Side-chain substitutions in a minibinder against 7,8-dihydroneopterin aldolase

The target is 7,8-dihydroneopterin aldolase, a folate biosynthesis enzyme, from the Bacteroidota/Chlorobiota group. The site consists of a strand near its C-terminus, a neighbouring helix and nearby loops.

Target sequence: MKRQSSLARISVANAEYFAFHGVREEERSLGGRYQVDVDVWFDPVKVSVSDDLSDTVNYEDLLFIVNEYMNGESCELIETLASDIASGILDRMPIVRHVTIRVRKLSVPIQQVLDHVETEITLVREA

Starting binder, 72 residues: SEHRKKLEEEGELVYDEDGNILYFILDATLPLEDKDGNKWVLHIRLVTPVKTEEQAEEVVDNALAFAERLES

Co-folded model of the target and the binder:
């Protein structure tokens, strides 16, 4: 009998950036406030039986990758930014099976319905 | 394309009391296969302010471009 394994999750919430992204020239030149959430899922059995620290998932490596994208080349659309971060994490961290990225672009409250724009991208390795 | 059809089906415009467009919600799941035969699942959930249907279509176009990039 095999127990059904569930993936373990490491979560980094509300990483804050001042960065230069956006469709408008003003946004790219003046910058804006952003928040990023990262959730990654991985097989905890592989991590728990390994003596090699390079097989672990840690938040510092996640933040390093996020920092590279957030502080890197300007993007016009935040969904591109979220997509690139998700792809980058999966490419560079093979132990990660599932990643969810949420990018929030914070703004002065101009619309009564929304305080910010958010894009959430989830990318999953299958089989 | 199958991806475009699904993205259009899963998109929703939200309106205020006066009938003005406020924002676009897209909540879609796309099974993908890259050129090497690896299989992926892409989930897109976004809420973005838009004022016109054309702006919502741009969001769909960008999501489609990302899915196609992953398959190339």
């Amino acid at each position: 009998m095999k127990r059904q394994s569930s993936l373990a999750r490491i979560s980094v919430a509300n990483a804050e950036y001042f960065a230069f992204h956006g469709v408008r020239e003003e946004e790219r030149s003046l910058g804006g406030r952003y928040q990023v959430d990262v959730d990654v899922w991985f097989d905890p059995v592989k991590v728990s039986v390994s003596d090699d620290l390079s097989d672990t998932v840690n938040y510092e490596d996640l933040l390093f990758i996020v920092n590279e994208y957030m502080n890197g080349e300007s993007c016009e659309l935040i969904e591109t930014l979220a997509s690139d971060i998700a792809s980058g994490i999966l490419d560079r961290m093979p132990i990660v099976r599932h990643v969810t990225i949420r990018v929030r672009k914070l703004s002065v409250p101009i619309q009564q319905v929304l305080d910010h724009v958010e894009t959430e991208i989830t990318l999953v390795r299958e089989a | 394309s199958e991806h475009r059809k699904k993205l259009e089906e899963e998109g929703e415009l939200v309106y205020d009391e006066d009938g003005n467009i406020l924002y676009f919600i897209l909540d879609a799941t796309l099974p993908l296969e890259d050129k090497d035969g690896n299989k992926w699942v892409l989930h897109i959930r976004l809420v973005t302010p838009v004022k016109t249907e054309e702006q919502a279509e741009e969001v769909v176009d960008n999501a489609l471009a990302f899915a196609e990039r992953l398959e190339s």

The structures and binding effects here are all computed and would need confirming by experiment. Each mutant is made from the best design so far, and every substitution is in the binder.

1. V41T changes a valine in strand 3, whose contacts are unknown because the starting design cannot be placed reliably on the target. Predicted binding improves over the start. T41 makes a backbone hydrogen bond with target V124 and also hydrogen-bonds to target E126, so the added hydroxyl may help set the strand's register. V41T is kept.

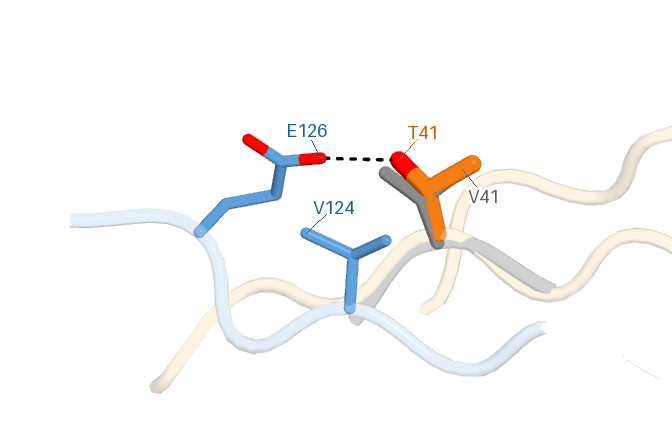
V41T, with the old side chain in gray, the new one in orange, and target V124 and E126 in blue. Only one of the repeated predictions is pictured each time, with dashes for its possible hydrogen bonds; the text goes by what most predictions agree on, which may be fewer bonds.

2. T48R replaces a strand 3 threonine that has no lasting contact with the target. It is expected to make the binder superior to the best design so far. R48 only grazes target L77 and E79, but its reach and positive charge plausibly suit this acidic area. T48R is kept.

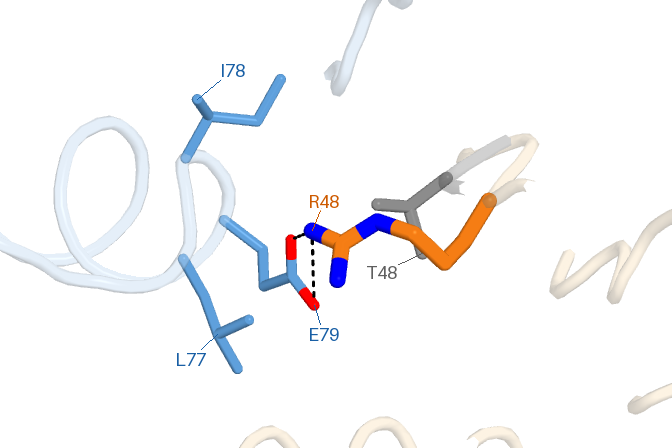
T48R beside target L77, I78 and E79.

3. F66V shrinks a helix 2 residue lying against target S83 and S87. In the prediction, it outperforms the best design so far by a wide margin. V66 rests on target E79, binder L42 gains target I121, and binder R48 meets target V117 and hydrogen-bonds to T119. Binder L46, P49 and N62 lose their respective contacts with target E79, V117 and T80. Removing the bulky ring probably lets the binder settle differently along the target strand. F66V is kept.

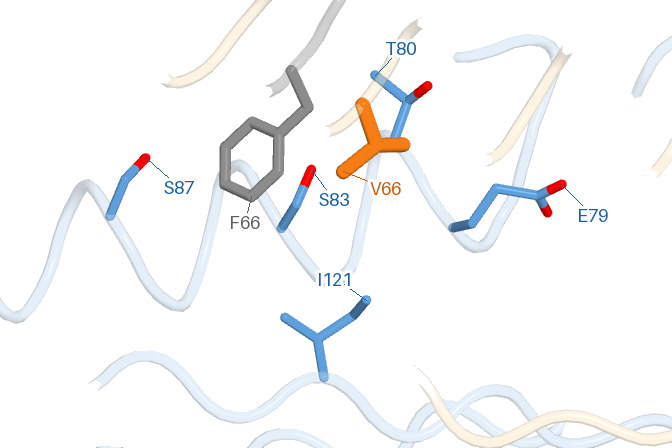
F66V with target E79, T80, S83, S87 and I121.

4. I44Y puts an aromatic ring where strand 3 meets target I121. This form is predicted to grip the target much less tightly. Y44 still touches I121, but binder P49 comes away from target L114, suggesting that the extra bulk displaces the end of the strand. I44 stays.

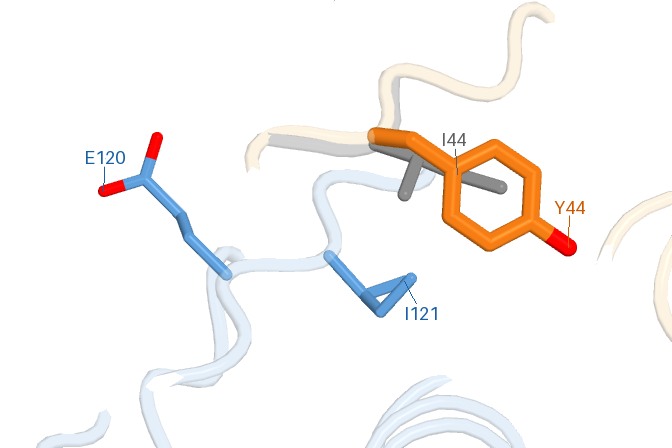
I44Y near target E120 and I121.

5. N62T alters a helix 2 asparagine that rests against target L77. Computed binding deteriorates sharply. T62 contacts target L77 and E79, and binder R45 gains a salt bridge with target E120, so the contacts do not explain the drop. N62 stays.

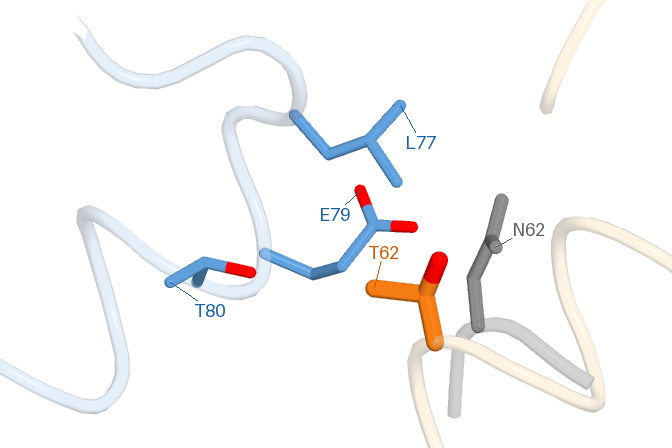
N62T with target L77, E79 and T80.

6. R69P replaces a helix 2 arginine that lies on target T80 and forms a salt bridge with D84. The modelled binder is far inferior to the best design so far. P69 holds no stable contact with the target. The lost charge pair and proline's tendency to disrupt helices probably both contribute. R69 stays.

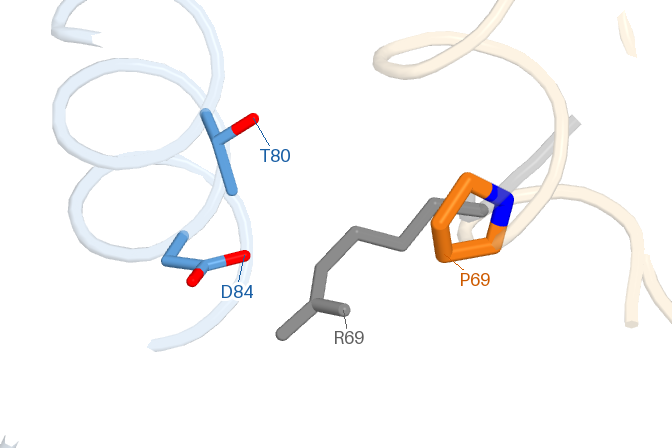
R69P opposite target T80 and D84.

7. R45Q and V66T come together. In strand 3, R45 touches target E120 and pairs with its backbone, while V66 in helix 2 touches target E79. The pair is predicted to underperform the best design so far by a lot. Q45 preserves the contacts at its position, but T66 only brushes target E79 and S83, and binder R69 loses target T80. Poorer helix packing or the loss of positive charge could be responsible. Neither substitution is kept.

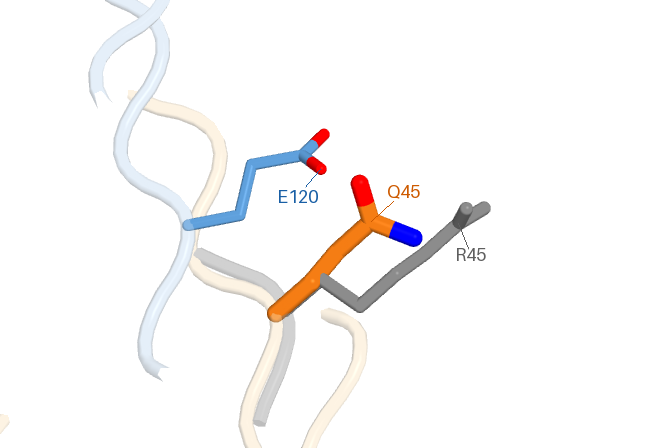
R45Q next to target E120.

8. Y23N and H43T change a strand 2 tyrosine that skims target V113 and a strand 3 histidine that pairs with the backbone of target T122. This form is expected to hold the target more tightly. N23 makes no persistent contact, and T43 retains the backbone bond. Binder R45 gains a salt bridge with target E120, and binder R48 now lies against target I78. Threonine's preference for strands may help, though neither substitution is tested alone. Both are kept.

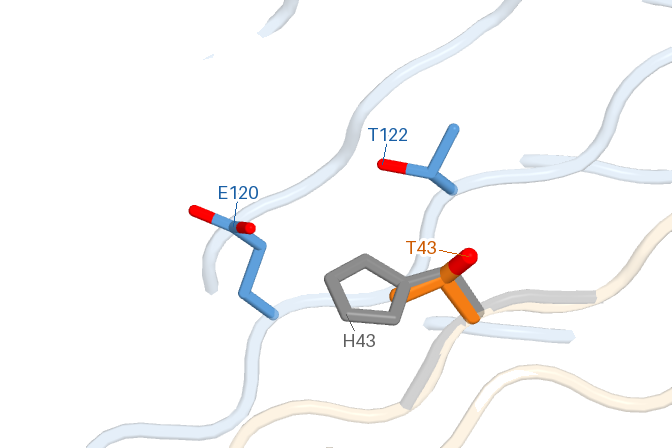
H43T with target E120 and T122.

9. N62F puts a large hydrophobic ring at the helix 2 position touching target L77. Predicted binding falls steeply. F62 sits on target E79 and T80 instead, while binder R48 loses its packing with target I78 and its hydrogen bonds to T119 and the E118 backbone. The ring may disturb the way that arginine sits. N62 stays.

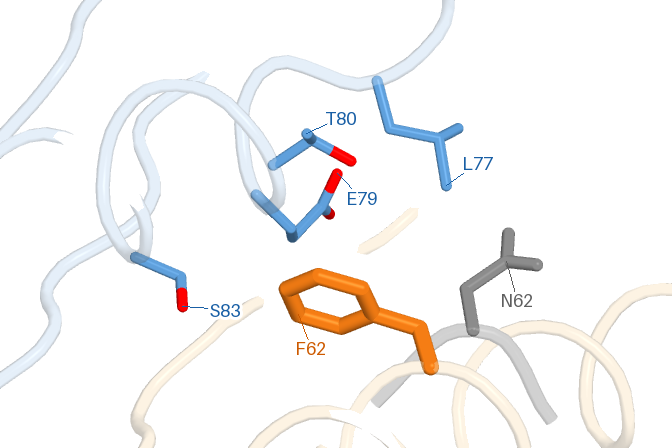
N62F among target L77, E79, T80 and S83.

10. L42I swaps in an isomer of the strand 3 leucine that contacts target I121 and L123. The computed result is about on par with the best design so far. I42 touches the same two residues, so this hydrophobic patch seems to accept either shape. L42 stays.

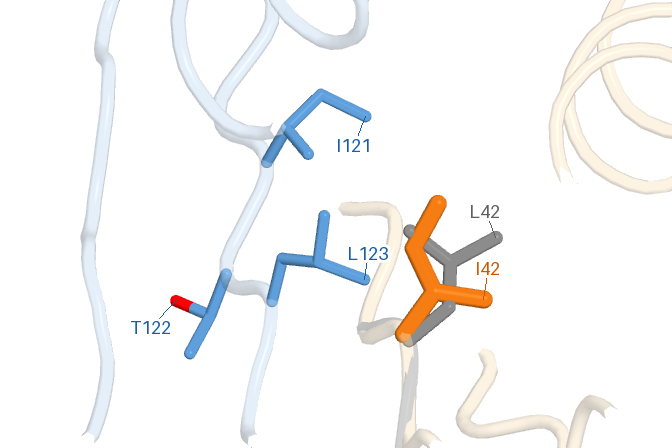
L42I against target I121, T122 and L123.

11. T43E and V66I alter the strand 3 backbone partner of target T122 and the helix 2 contact with target E79. Together they are predicted to underperform the best design so far. E43 keeps the backbone bond and adds packing with T122, I66 reaches target S83 as well as E79, and binder L46 meets target T119. However, binder L42 loses target I121, and binder R48 loses target I78 and the E118 backbone. Added bulk at 66 or an acid near target E120 might shift the fit. Neither is kept.

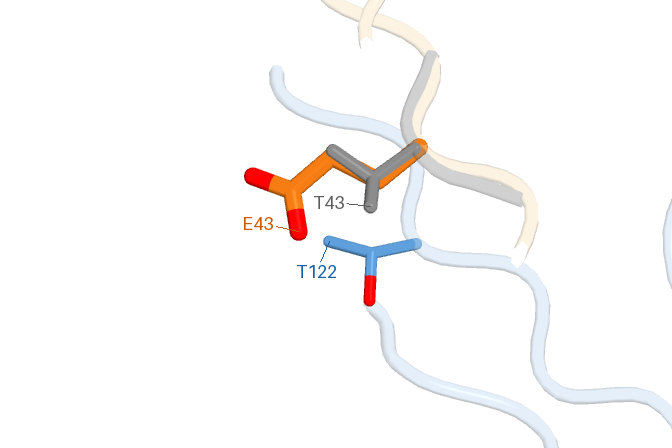
T43E beside target T122.

12. L42D places a charge where the strand 3 leucine meets target I121 and L123. The modelled grip is far weaker, and the mutant no longer has a reliable position on the target. The likely cause is the cost of burying a carboxylate against hydrophobic side chains. L42 stays.

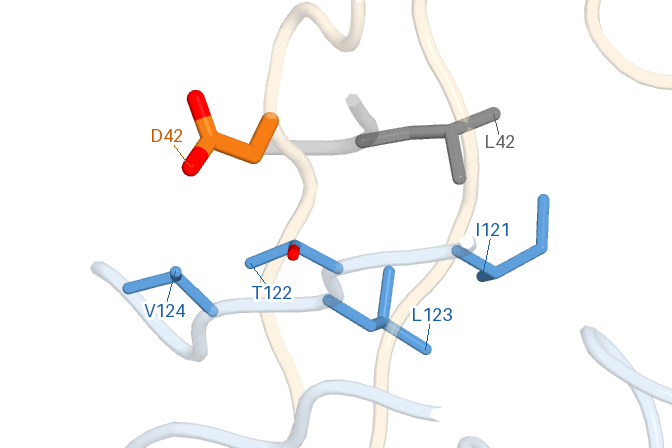
L42D laid onto the earlier design's pose, with target I121, T122, L123 and V124.

13. W40E and R48N change opposite ends of strand 3. W40 spreads over target L90, L123, V124 and R125. R48 lies on target I78, forms a salt bridge with E79, and hydrogen-bonds to T119 and the E118 backbone. Predicted binding deteriorates. E40 makes only glancing contact with target L90, L123, V124 and E126, as N48 does with target V117. Both smaller residues appear to give up useful contacts, but their effects cannot be separated here. Neither is kept.

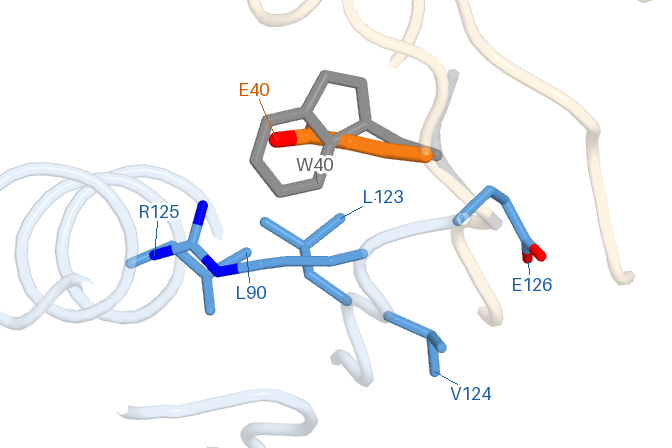
W40E with target L90, L123, V124, R125 and E126.

14. N62Y brings a tyrosine to the helix 2 contact with target L77. It is expected to make the binder inferior to the best design so far. Y62 still touches L77, but binder R48 loses target I78 and the E118 backbone, again suggesting that a ring here unsettles the arginine. N62 stays.

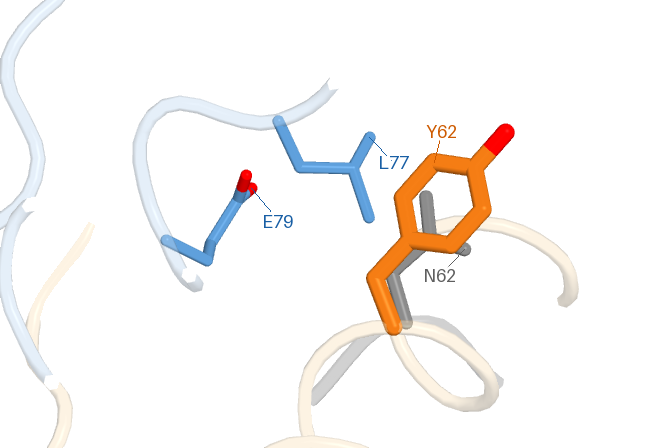
N62Y near target L77 and E79.

15. P49L and N62V replace the strand 3 proline resting on target L114 and V117 and the helix 2 asparagine on target L77. In the prediction, the pair falls far short of the best design so far. L49 retains only L114, V62 touches target L77 and E79, and binder R48 loses target I78. Proline may fit its patch better, but the similarly branched N62T is costly alone, so N62V could account for much of the loss. Neither is kept.

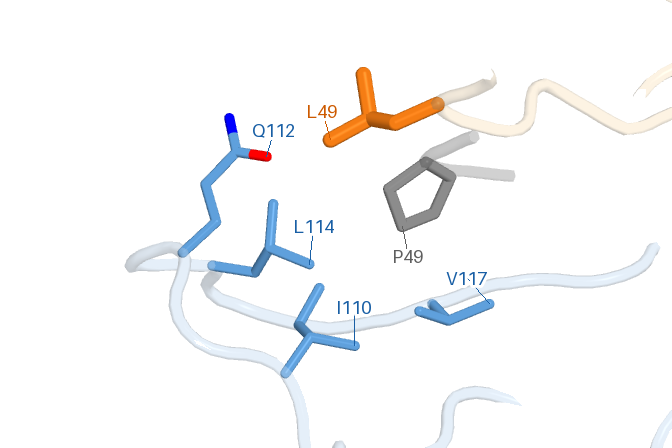
P49L with target I110, Q112, L114 and V117.

16. R48S shortens the strand 3 arginine that engages target I78, E79, E118 and T119. This form is predicted to grip less tightly. S48 has no sustained contact, presumably because serine is too short to bridge the target's helix and strand and has no charge to pair with E79. R48 stays.

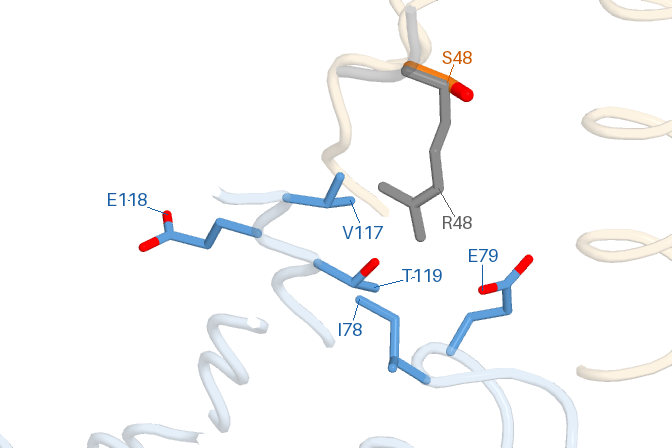
R48S with target I78, E79, V117, E118 and T119.

17. N62K puts a long, positive side chain where helix 2 meets target L77. Computed binding declines versus the best design so far. K62 still touches L77 and gains no salt bridge with nearby target E79. The contacts leave the decline unexplained. N62 stays.

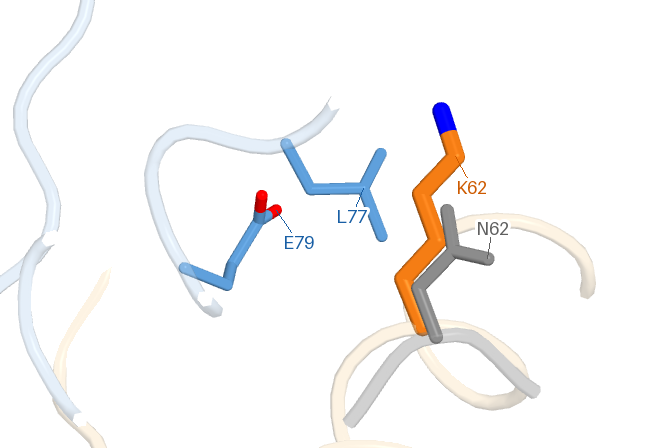
N62K beside target L77 and E79.

18. K39R exchanges basic residues at a strand 3 position whose backbone pairs with target E126. The modelled binder is roughly on par with the best design so far. R39 keeps that bond, although binder R48 loses target I78. A contact made through the backbone probably depends little on which basic side chain is present. K39 stays.

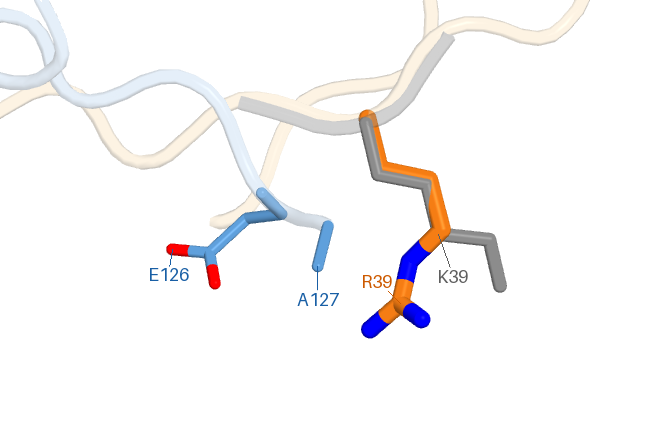
K39R near target E126 and A127.

The best design overall is mutant 8, which carries Y23N, V41T, H43T, T48R and F66V. It is predicted to bind far better than the start, with a confidently modelled interface.

Final sequence: SEHRKKLEEEGELVYDEDGNILNFILDATLPLEDKDGNKWTLTIRLVRPVKTEEQAEEVVDNALAVAERLES

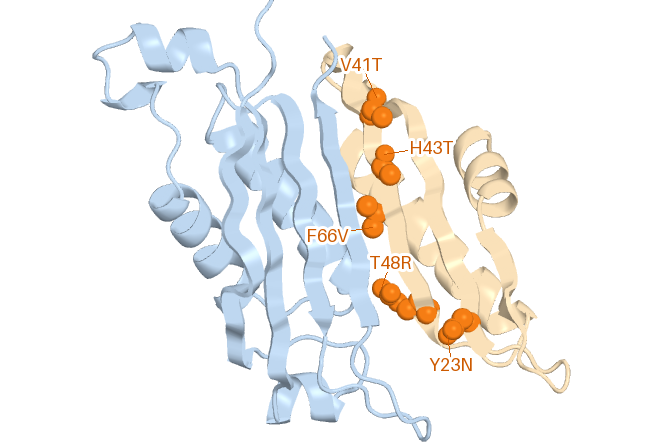
The final complex, with the target in pale blue, the binder in pale orange and the side chains that differ from the start as orange spheres.

The predictions favor a binder strand that pairs with the target's, using the backbone at positions 39, 41, 43 and 45 against target E126, V124, T122 and E120. Lysine or arginine serves at 39, and threonine is favored at 41. T43 and R45 also appear suitable, though those positions change only in double mutants. Hydrophobic packing comes from leucine or isoleucine at 42 and isoleucine at 44, around target I121 and L123, flanked by binder W40 and P49. Arginine at 48 supplies the length and charge to reach both the target strand and target E79.

On helix 2, the predictions favor a compact valine at 66, arginine at 69 to pair with target D84, and asparagine at 62 over every replacement tried. Binder L70 adds packing with target L123 but is untested. They argue against an acid at 42, aromatic bulk at 44, 62 or 66, a short side chain at 48, and proline at 69.